A leucine on one of the target's helices lay beneath a cluster of hydrophobic binder side chains, with charged residues close by. It belonged to a Centromere protein Cenp-F N-terminal domain-containing protein from teleost fish, here paired with a two-helix minibinder of 66 residues. All structures and outcomes below were computed, with a prediction rather than an experiment deciding each comparison.

Target sequence: MSASLSEETELIEKHEEILGRRAELLEQMESCREQQKIQRRQQLKECEAARLRNATLLQDLQKTEDRLRGRPLPHPNLLTLETRYWASVEEFIPAWERFLLGKGPHPAHSPGQPPRRAKQGLPPRPKPRTAR

Starting binder: SLHMMIKMYQRFQKMLFKEARKVAKSDDISPQEKEKIFRSILNILPIIEKMISELDRMIEEIEKNN

Here is the predicted structure of the unmutated complex.
């Protein structure tokens, strides 16, 4: 009675442990699946929000282009003009030029900031290079 | 010369609008990356416009004093 009963009891306990482990795994799989579903839903919402903002930005770009197209051209009678002051933003325009010519990184890191290339050799300089 | 600088800035404006259209049509660029590009273009365009306006004003001043 002793050894046989002990074997049966041990087998029943092992079976219940396995069932418990199975139940835990099934719950973990369901929790993981639910979390993935939530993350996917949030991703879709963020993408759609960005698409709506892009439609507005494109309208602003189109308005700007239309306004600039209607602007009269500068007078052509200016062969001997002097450059007086352009230092504040000239670095940003060359960064865009380099990118558009395929020679540099896209400058869309931060509005109004130069690319990360350290042209720090231009600390607060009163005169730009074109100030002759 | 100031005149050549104005033409350079006007060329940059045209290139920026062309880039914006290229980005808008691309299927390879995520909406979030498109947003960064459009905002960068919208941020630089008024700066270029101000530079052209100041150059234009300087040209008028020089012509008056000629």
């Amino acid at each position: 009675m002793s050894a046989s009963l002990s074997e049966e009891t041990e087998l029943i306990e092992k079976h219940e442990e396995i069932l418990g482990r199975r139940a835990e795994l099934l719950e973990q799989m369901e929790s993981c699946r639910e979390q993935q579903k939530i993350q996917r839903r949030q991703q879709l919402k963020e993408c759609e929000a960005a698409r709506l903002r892009n439609a507005t930005l494109l309208q602003d770009l189109q308005k700007t282009e239309d306004r600039l197209r209607g602007r009269p051209l500068p007078h052509p009678n200016l062969l001997t003009l002097e450059t007086r002051y352009w230092a504040s933003v000239e670095e940003f325009i060359p960064a865009w030029e380099r990118f558009l010519l395929g020679k540099g990184p896209h400058p869309a890191h931060s509005p109004g900031q130069p690319p990360r290339r350290a042209k720090q050799g231009l600390p607060p300089r009163p005169k730009p290079r074109t100030a002759r | 010369s100031l005149h050549m600088m104005i033409k350079m800035y006007q060329r940059f404006q045209k290139m920026l609008f062309k880039e914006a259209r290229k980005v808008a049509k691309s299927d390879d660029i995520s909406p979030q990356e498109k947003e960064k590009i459009f905002r960068s273009i919208l941020n630089i365009l008024p700066i270029i416009e101000k530079m052209i306006s100041e150059l234009d004003r300087m040209i008028e001043e020089i012509e008056k004093n000629n």

That leucine, Leu61, met the binder's Phe17, Phe38, Ile41 and Leu42. Around them, binder Arg21 formed a salt bridge with target Glu65, binder Glu35 with Arg53, and binder Glu49 with Arg67 and Arg71. Each design was made from the baseline, meaning the best sequence so far, and compared with it.

## Design 1: K36R

Lys36, on the binder's second helix, had no stable contact with the target. With K36R, predicted affinity stayed about level with the baseline. The binder shifted, but arginine found no steady partner either, and the substitution was not kept.

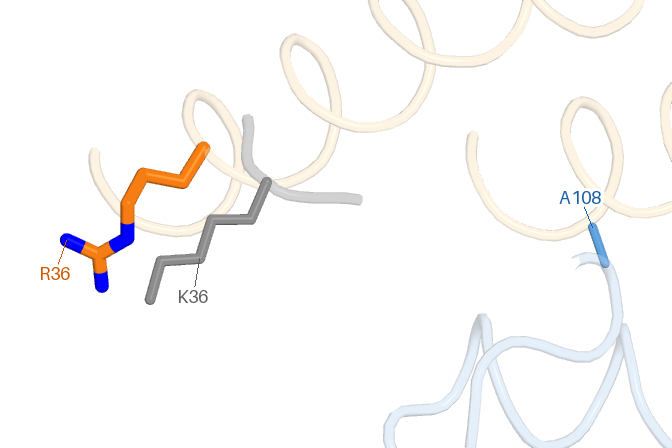
K36R near target Ala108, with the old side chain in gray, the new one in orange and the target's residue in blue. Here and below, any dashes link polar atoms that lie close in one sampled model; the text goes by what most predictions agree on, which may be fewer bonds.

## Design 2: I47M

Binder Ile47, also on the second helix, likewise lacked a lasting contact. I47M against the baseline was roughly a tie in predicted binding. The pose moved, yet methionine stayed unengaged, which probably explains the indifference. Isoleucine remained.

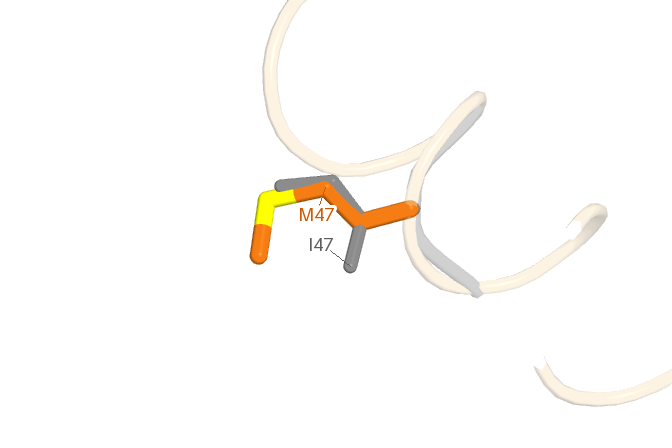
I47M, with the old binder laid onto the new pose and no target residue close enough to draw.

## Design 3: K7L

Lys7, on the binder's first helix, made no consistent target contact. When introduced, K7L improved predicted binding, and it entered the baseline. The binder repositioned, but leucine made no steady contact either, so the contacts do not explain the gain.

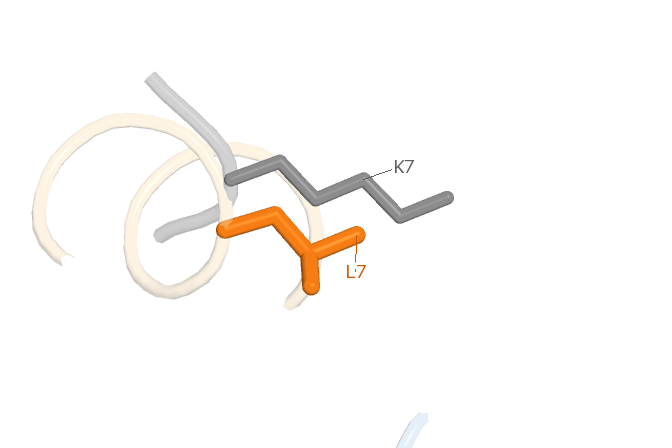
K7L, with no target residue near enough to show.

## Design 4: H3D and F38L

Binder His3 grazed target His75 and Leu78, while Phe38, on the second helix, rested against target Asn54, Leu57, Leu58 and Leu61. With H3D and F38L, predicted affinity fell far below the baseline, and both were dropped. The binder could no longer be placed reliably. Leucine may be too small to cover the patch under the aromatic ring, although the new aspartate could also have contributed.

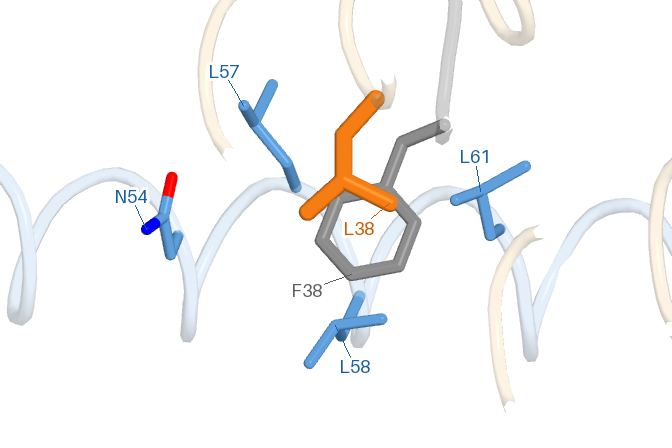
F38L beside target Asn54, Leu57, Leu58 and Leu61.

## Design 5: K36L

K36L removed the charge from the binder's unpartnered Lys36. Against the baseline, modelled binding came out about even, so lysine stayed. Leucine gained no regular contact, the pose shifted, and binder Glu49 lost its salt bridge to target Arg71, suggesting that this bridge was dispensable here.

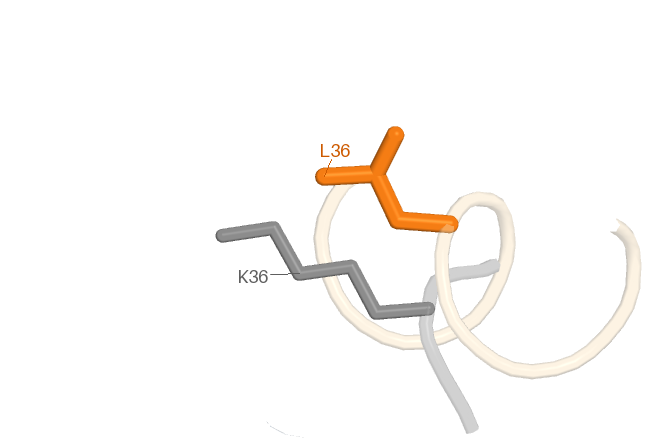
K36L, with no target residue within drawing distance.

## Design 6: Q32Y

Gln32, near the start of the binder's second helix, only brushed target Glu46, Cys47 and Ala50. Introducing Q32Y severely impaired predicted binding, and the baseline stood. No dependable pose emerged. A bulky ring may not fit there, but such light contacts leave the cause uncertain.

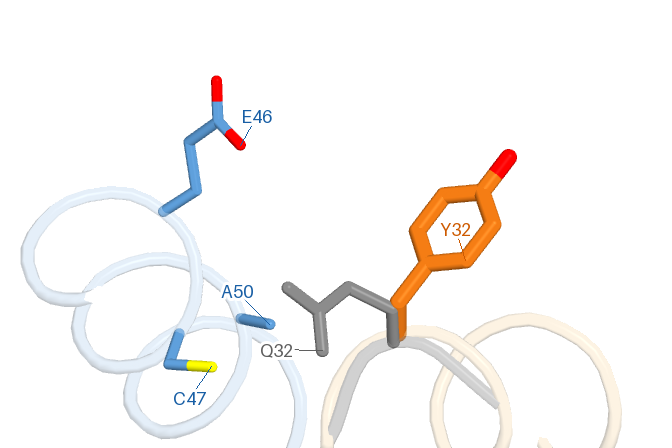
Q32Y laid onto the earlier design's pose, beside target Glu46, Cys47 and Ala50.

## Design 7: L42Q

Leu42, on the binder's second helix, nestled against target Leu57, Asp60 and Leu61. With L42Q, predicted affinity diminished, and the substitution was set aside. In the shifted pose, glutamine merely skimmed those residues, though binder Leu7 reached target Glu82. A polar amide is probably a poor match for the target's leucines, whose side chains offer no hydrogen bonds to replace those it makes with water.

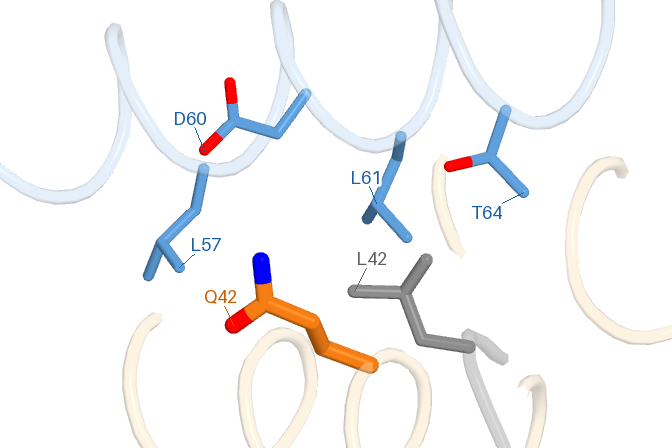
L42Q with target Leu57, Asp60, Leu61 and Thr64.

## Design 8: R21K

Arg21, on the binder's first helix, paired with target Glu65. R21K versus the baseline gave neither a clear advantage in predicted binding, and arginine was retained. Lysine formed the same salt bridge, so either positive side chain appeared to serve.

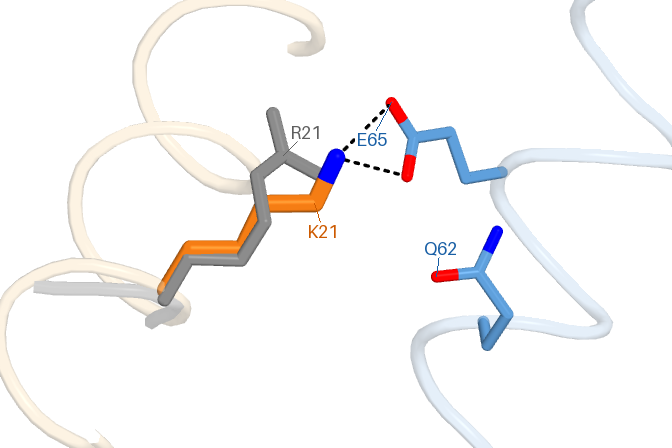
R21K near target Gln62 and Glu65.

## Design 9: F17Q

Phe17, on the binder's first helix, lay across target Leu61, Thr64, Glu65 and Leu68. On its own, F17Q greatly weakened predicted binding and was discarded. The variant had no trustworthy pose. The likely reason is that a broad, nonpolar ring can cover leucines two helical turns apart, whereas a flexible, polar glutamine buries them poorly.

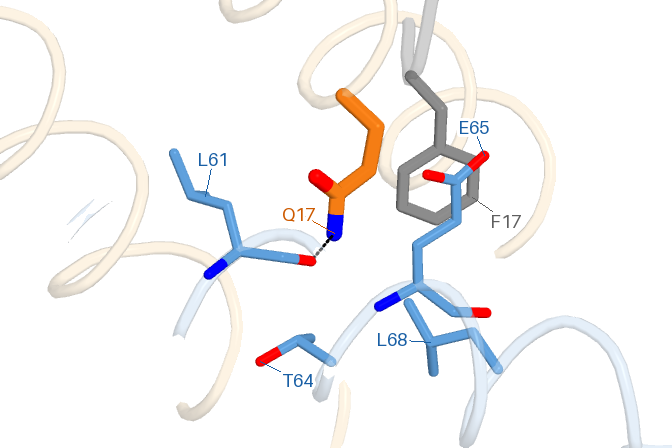
F17Q facing target Leu61, Thr64, Glu65 and Leu68.

## Design 10: L42I

L42I changed the branching of binder Leu42, which touched target Leu57, Asp60 and Leu61. Predicted affinity was essentially retained, and the baseline did not change. Isoleucine still met both leucines. As the pose adjusted, binder Ile41 left Leu61, while binder Leu7 packed against target Glu82 and binder Arg11 formed a salt bridge with it. Taken with L42Q, this suggests that hydrophobic character mattered more here than exact shape.

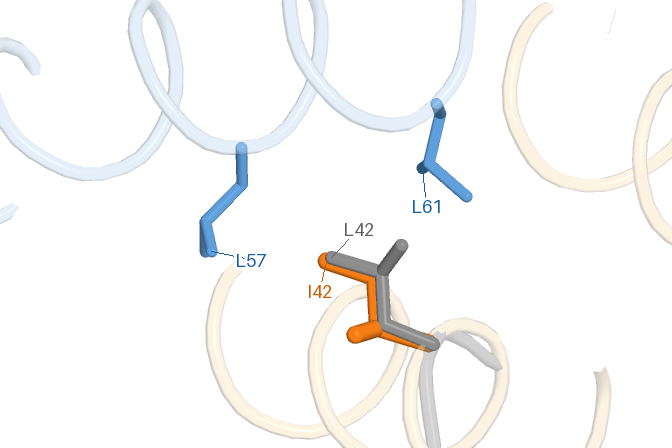
L42I by target Leu57 and Leu61, with the old binder laid onto the new pose.

## Design 11: Q32E and F38L

Binder Gln32 lightly touched target Glu46, Cys47 and Ala50, and binder Phe38 covered Asn54, Leu57, Leu58 and Leu61. For Q32E with F38L, predicted binding favored the baseline by a wide margin, and neither was kept. No reliable placement was found. Both designs containing F38L fared badly, which casts suspicion on losing the ring, but it was never tested alone, and Glu32 might also have repelled target Glu46.

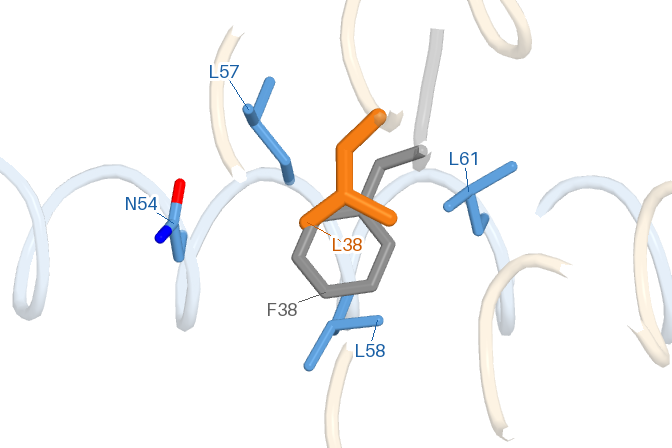
F38L against target Asn54, Leu57, Leu58 and Leu61.

## Design 12: S1I

Ser1, in the loop at the binder's amino terminus, had no persistent target contact. When introduced, S1I sharply impaired computed binding, so serine stayed. The pose became uncertain, and the contacts offer no explanation for so large an effect.

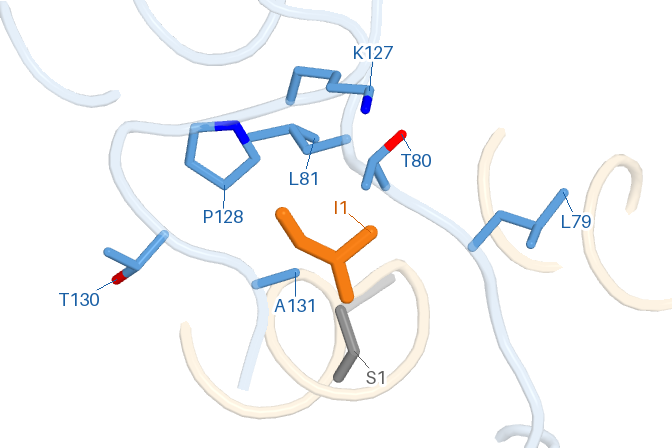
S1I laid onto the earlier design's pose, near target residues including Leu79, Thr80, Leu81 and Pro128.

## Design 13: F17N and E35D

Binder Phe17 spanned target Leu61, Thr64, Glu65 and Leu68. Glu35, on the second helix, packed and formed a salt bridge with target Arg53, and made a backbone hydrogen bond to Asn54. With F17N and E35D, predicted affinity dropped steeply, and the pair was rejected. No convincing pose remained. Given F17Q, a polar residue at position 17 could account for this, though the shorter aspartate may also have struggled to reach Arg53.

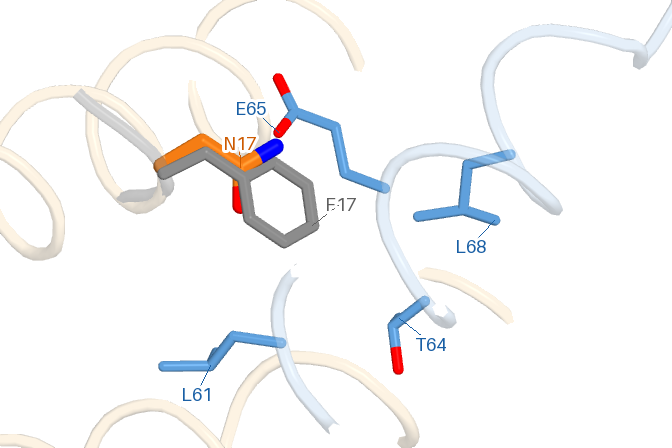
F17N laid onto the earlier design's pose, with target Leu61, Thr64, Glu65 and Leu68.

## Design 14: E19L and S53D

Neither Glu19, on the binder's first helix, nor Ser53, on its second, held a steady target contact. For E19L with S53D versus the baseline, the advantage in predicted binding went to the variant, and both were carried forward. In a shifted pose, Leu19 leaned on target Glu97, and Asp53 formed a salt bridge with target Arg71. Removing a negative charge near a glutamate and adding one near an arginine could each have helped, but their contributions cannot be separated.

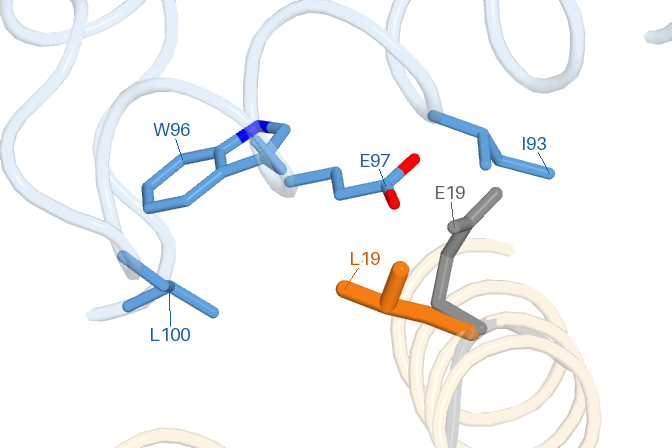
E19L near target Ile93, Trp96, Glu97 and Leu100, with the old binder laid onto the new pose.

## Design 15: R11I

Arg11, on the binder's first helix, now rested on target Trp86. Introducing R11I strengthened predicted binding, and it joined the baseline. Isoleucine settled among target Glu82, Tyr85, Trp86 and Pro111. The binder moved too: its His3 traded target Leu78 for Pro74, its Ile6 also reached Pro74, and its Leu7 met Tyr85. A compact hydrophobic side chain plausibly suited these rings better than a long, charged one, helping the helix seat itself.

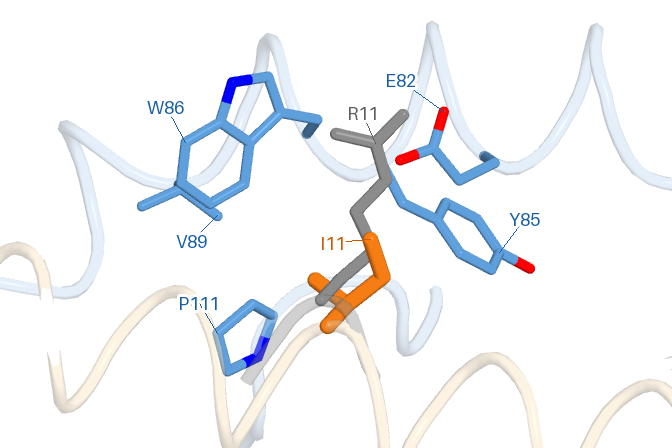
R11I among target Glu82, Tyr85, Trp86, Val89 and Pro111.

## Design 16: M8V and L19V

On the binder's first helix, Met8 contacted target Gln113, and Leu19 now lay against target Trp96 and Glu97. With M8V and L19V, predicted affinity declined, and neither was adopted.

Val8 touched target Tyr85 and Gly112, while Val19 kept only Glu97. Binder Ile11 gained target Val89, and binder Met15 gained Trp86. However, binder Leu7 lost Tyr85, binder Lys36 lost a hydrogen bond to the Leu101 backbone, and binder Glu49 lost its bridge to Arg71. Valine's shorter reach and weaker preference for helices may have hurt at either position.

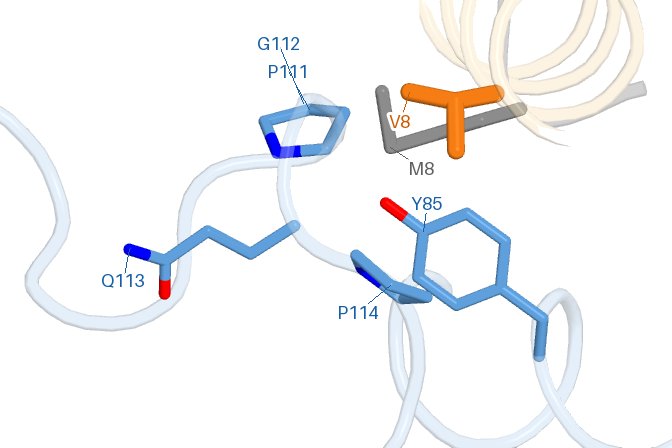
M8V with target Tyr85, Pro111, Gly112, Gln113 and Pro114.

## What this target wants

The best of the series was design 15, which carried K7L, R11I, E19L and S53D and ranked far above the start in predicted binding, with a confidently modelled interface.

Final binder: SLHMMILMYQIFQKMLFKLARKVAKSDDISPQEKEKIFRSILNILPIIEKMIDELDRMIEEIEKNN

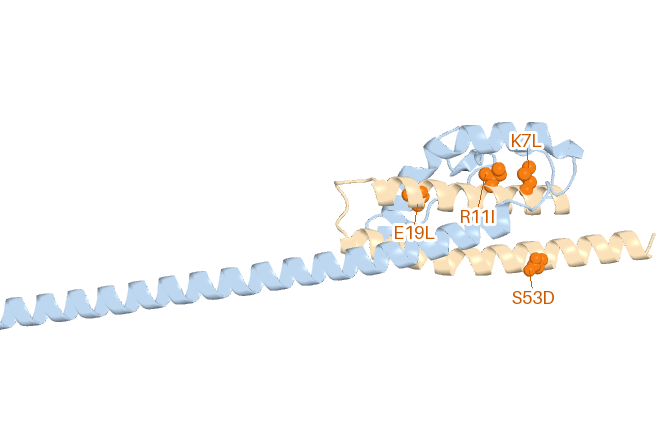
The whole final complex, with the target in pale blue, the binder in pale orange and the side chains that differ from the start as orange spheres.

The predictions favor hydrophobic cover for the target's Leu57, Leu58, Leu61 and Leu68. On the binder, that means phenylalanine at 17, leucine or isoleucine at 42, and probably phenylalanine at 38. They also favor isoleucine at 11, facing target Tyr85 and Trp86, and leucine at 7, which ended up against target Leu78, Leu81, Glu82 and Tyr85.

Around these patches, the predictions favor binder Leu19 and Asp53 as a pair, the first by target Trp96 and Glu97, the second opposite Arg71. Either arginine or lysine at 21 complements target Glu65. Binder Glu35 pairs with Arg53, although its contribution was never isolated, and positions 36 and 47 tolerated what was tried.

The predictions argue against polar amides at binder positions 17 and 42, tyrosine at 32, valines at 8 and 19 together and, for reasons the contacts do not reveal, isoleucine at position 1.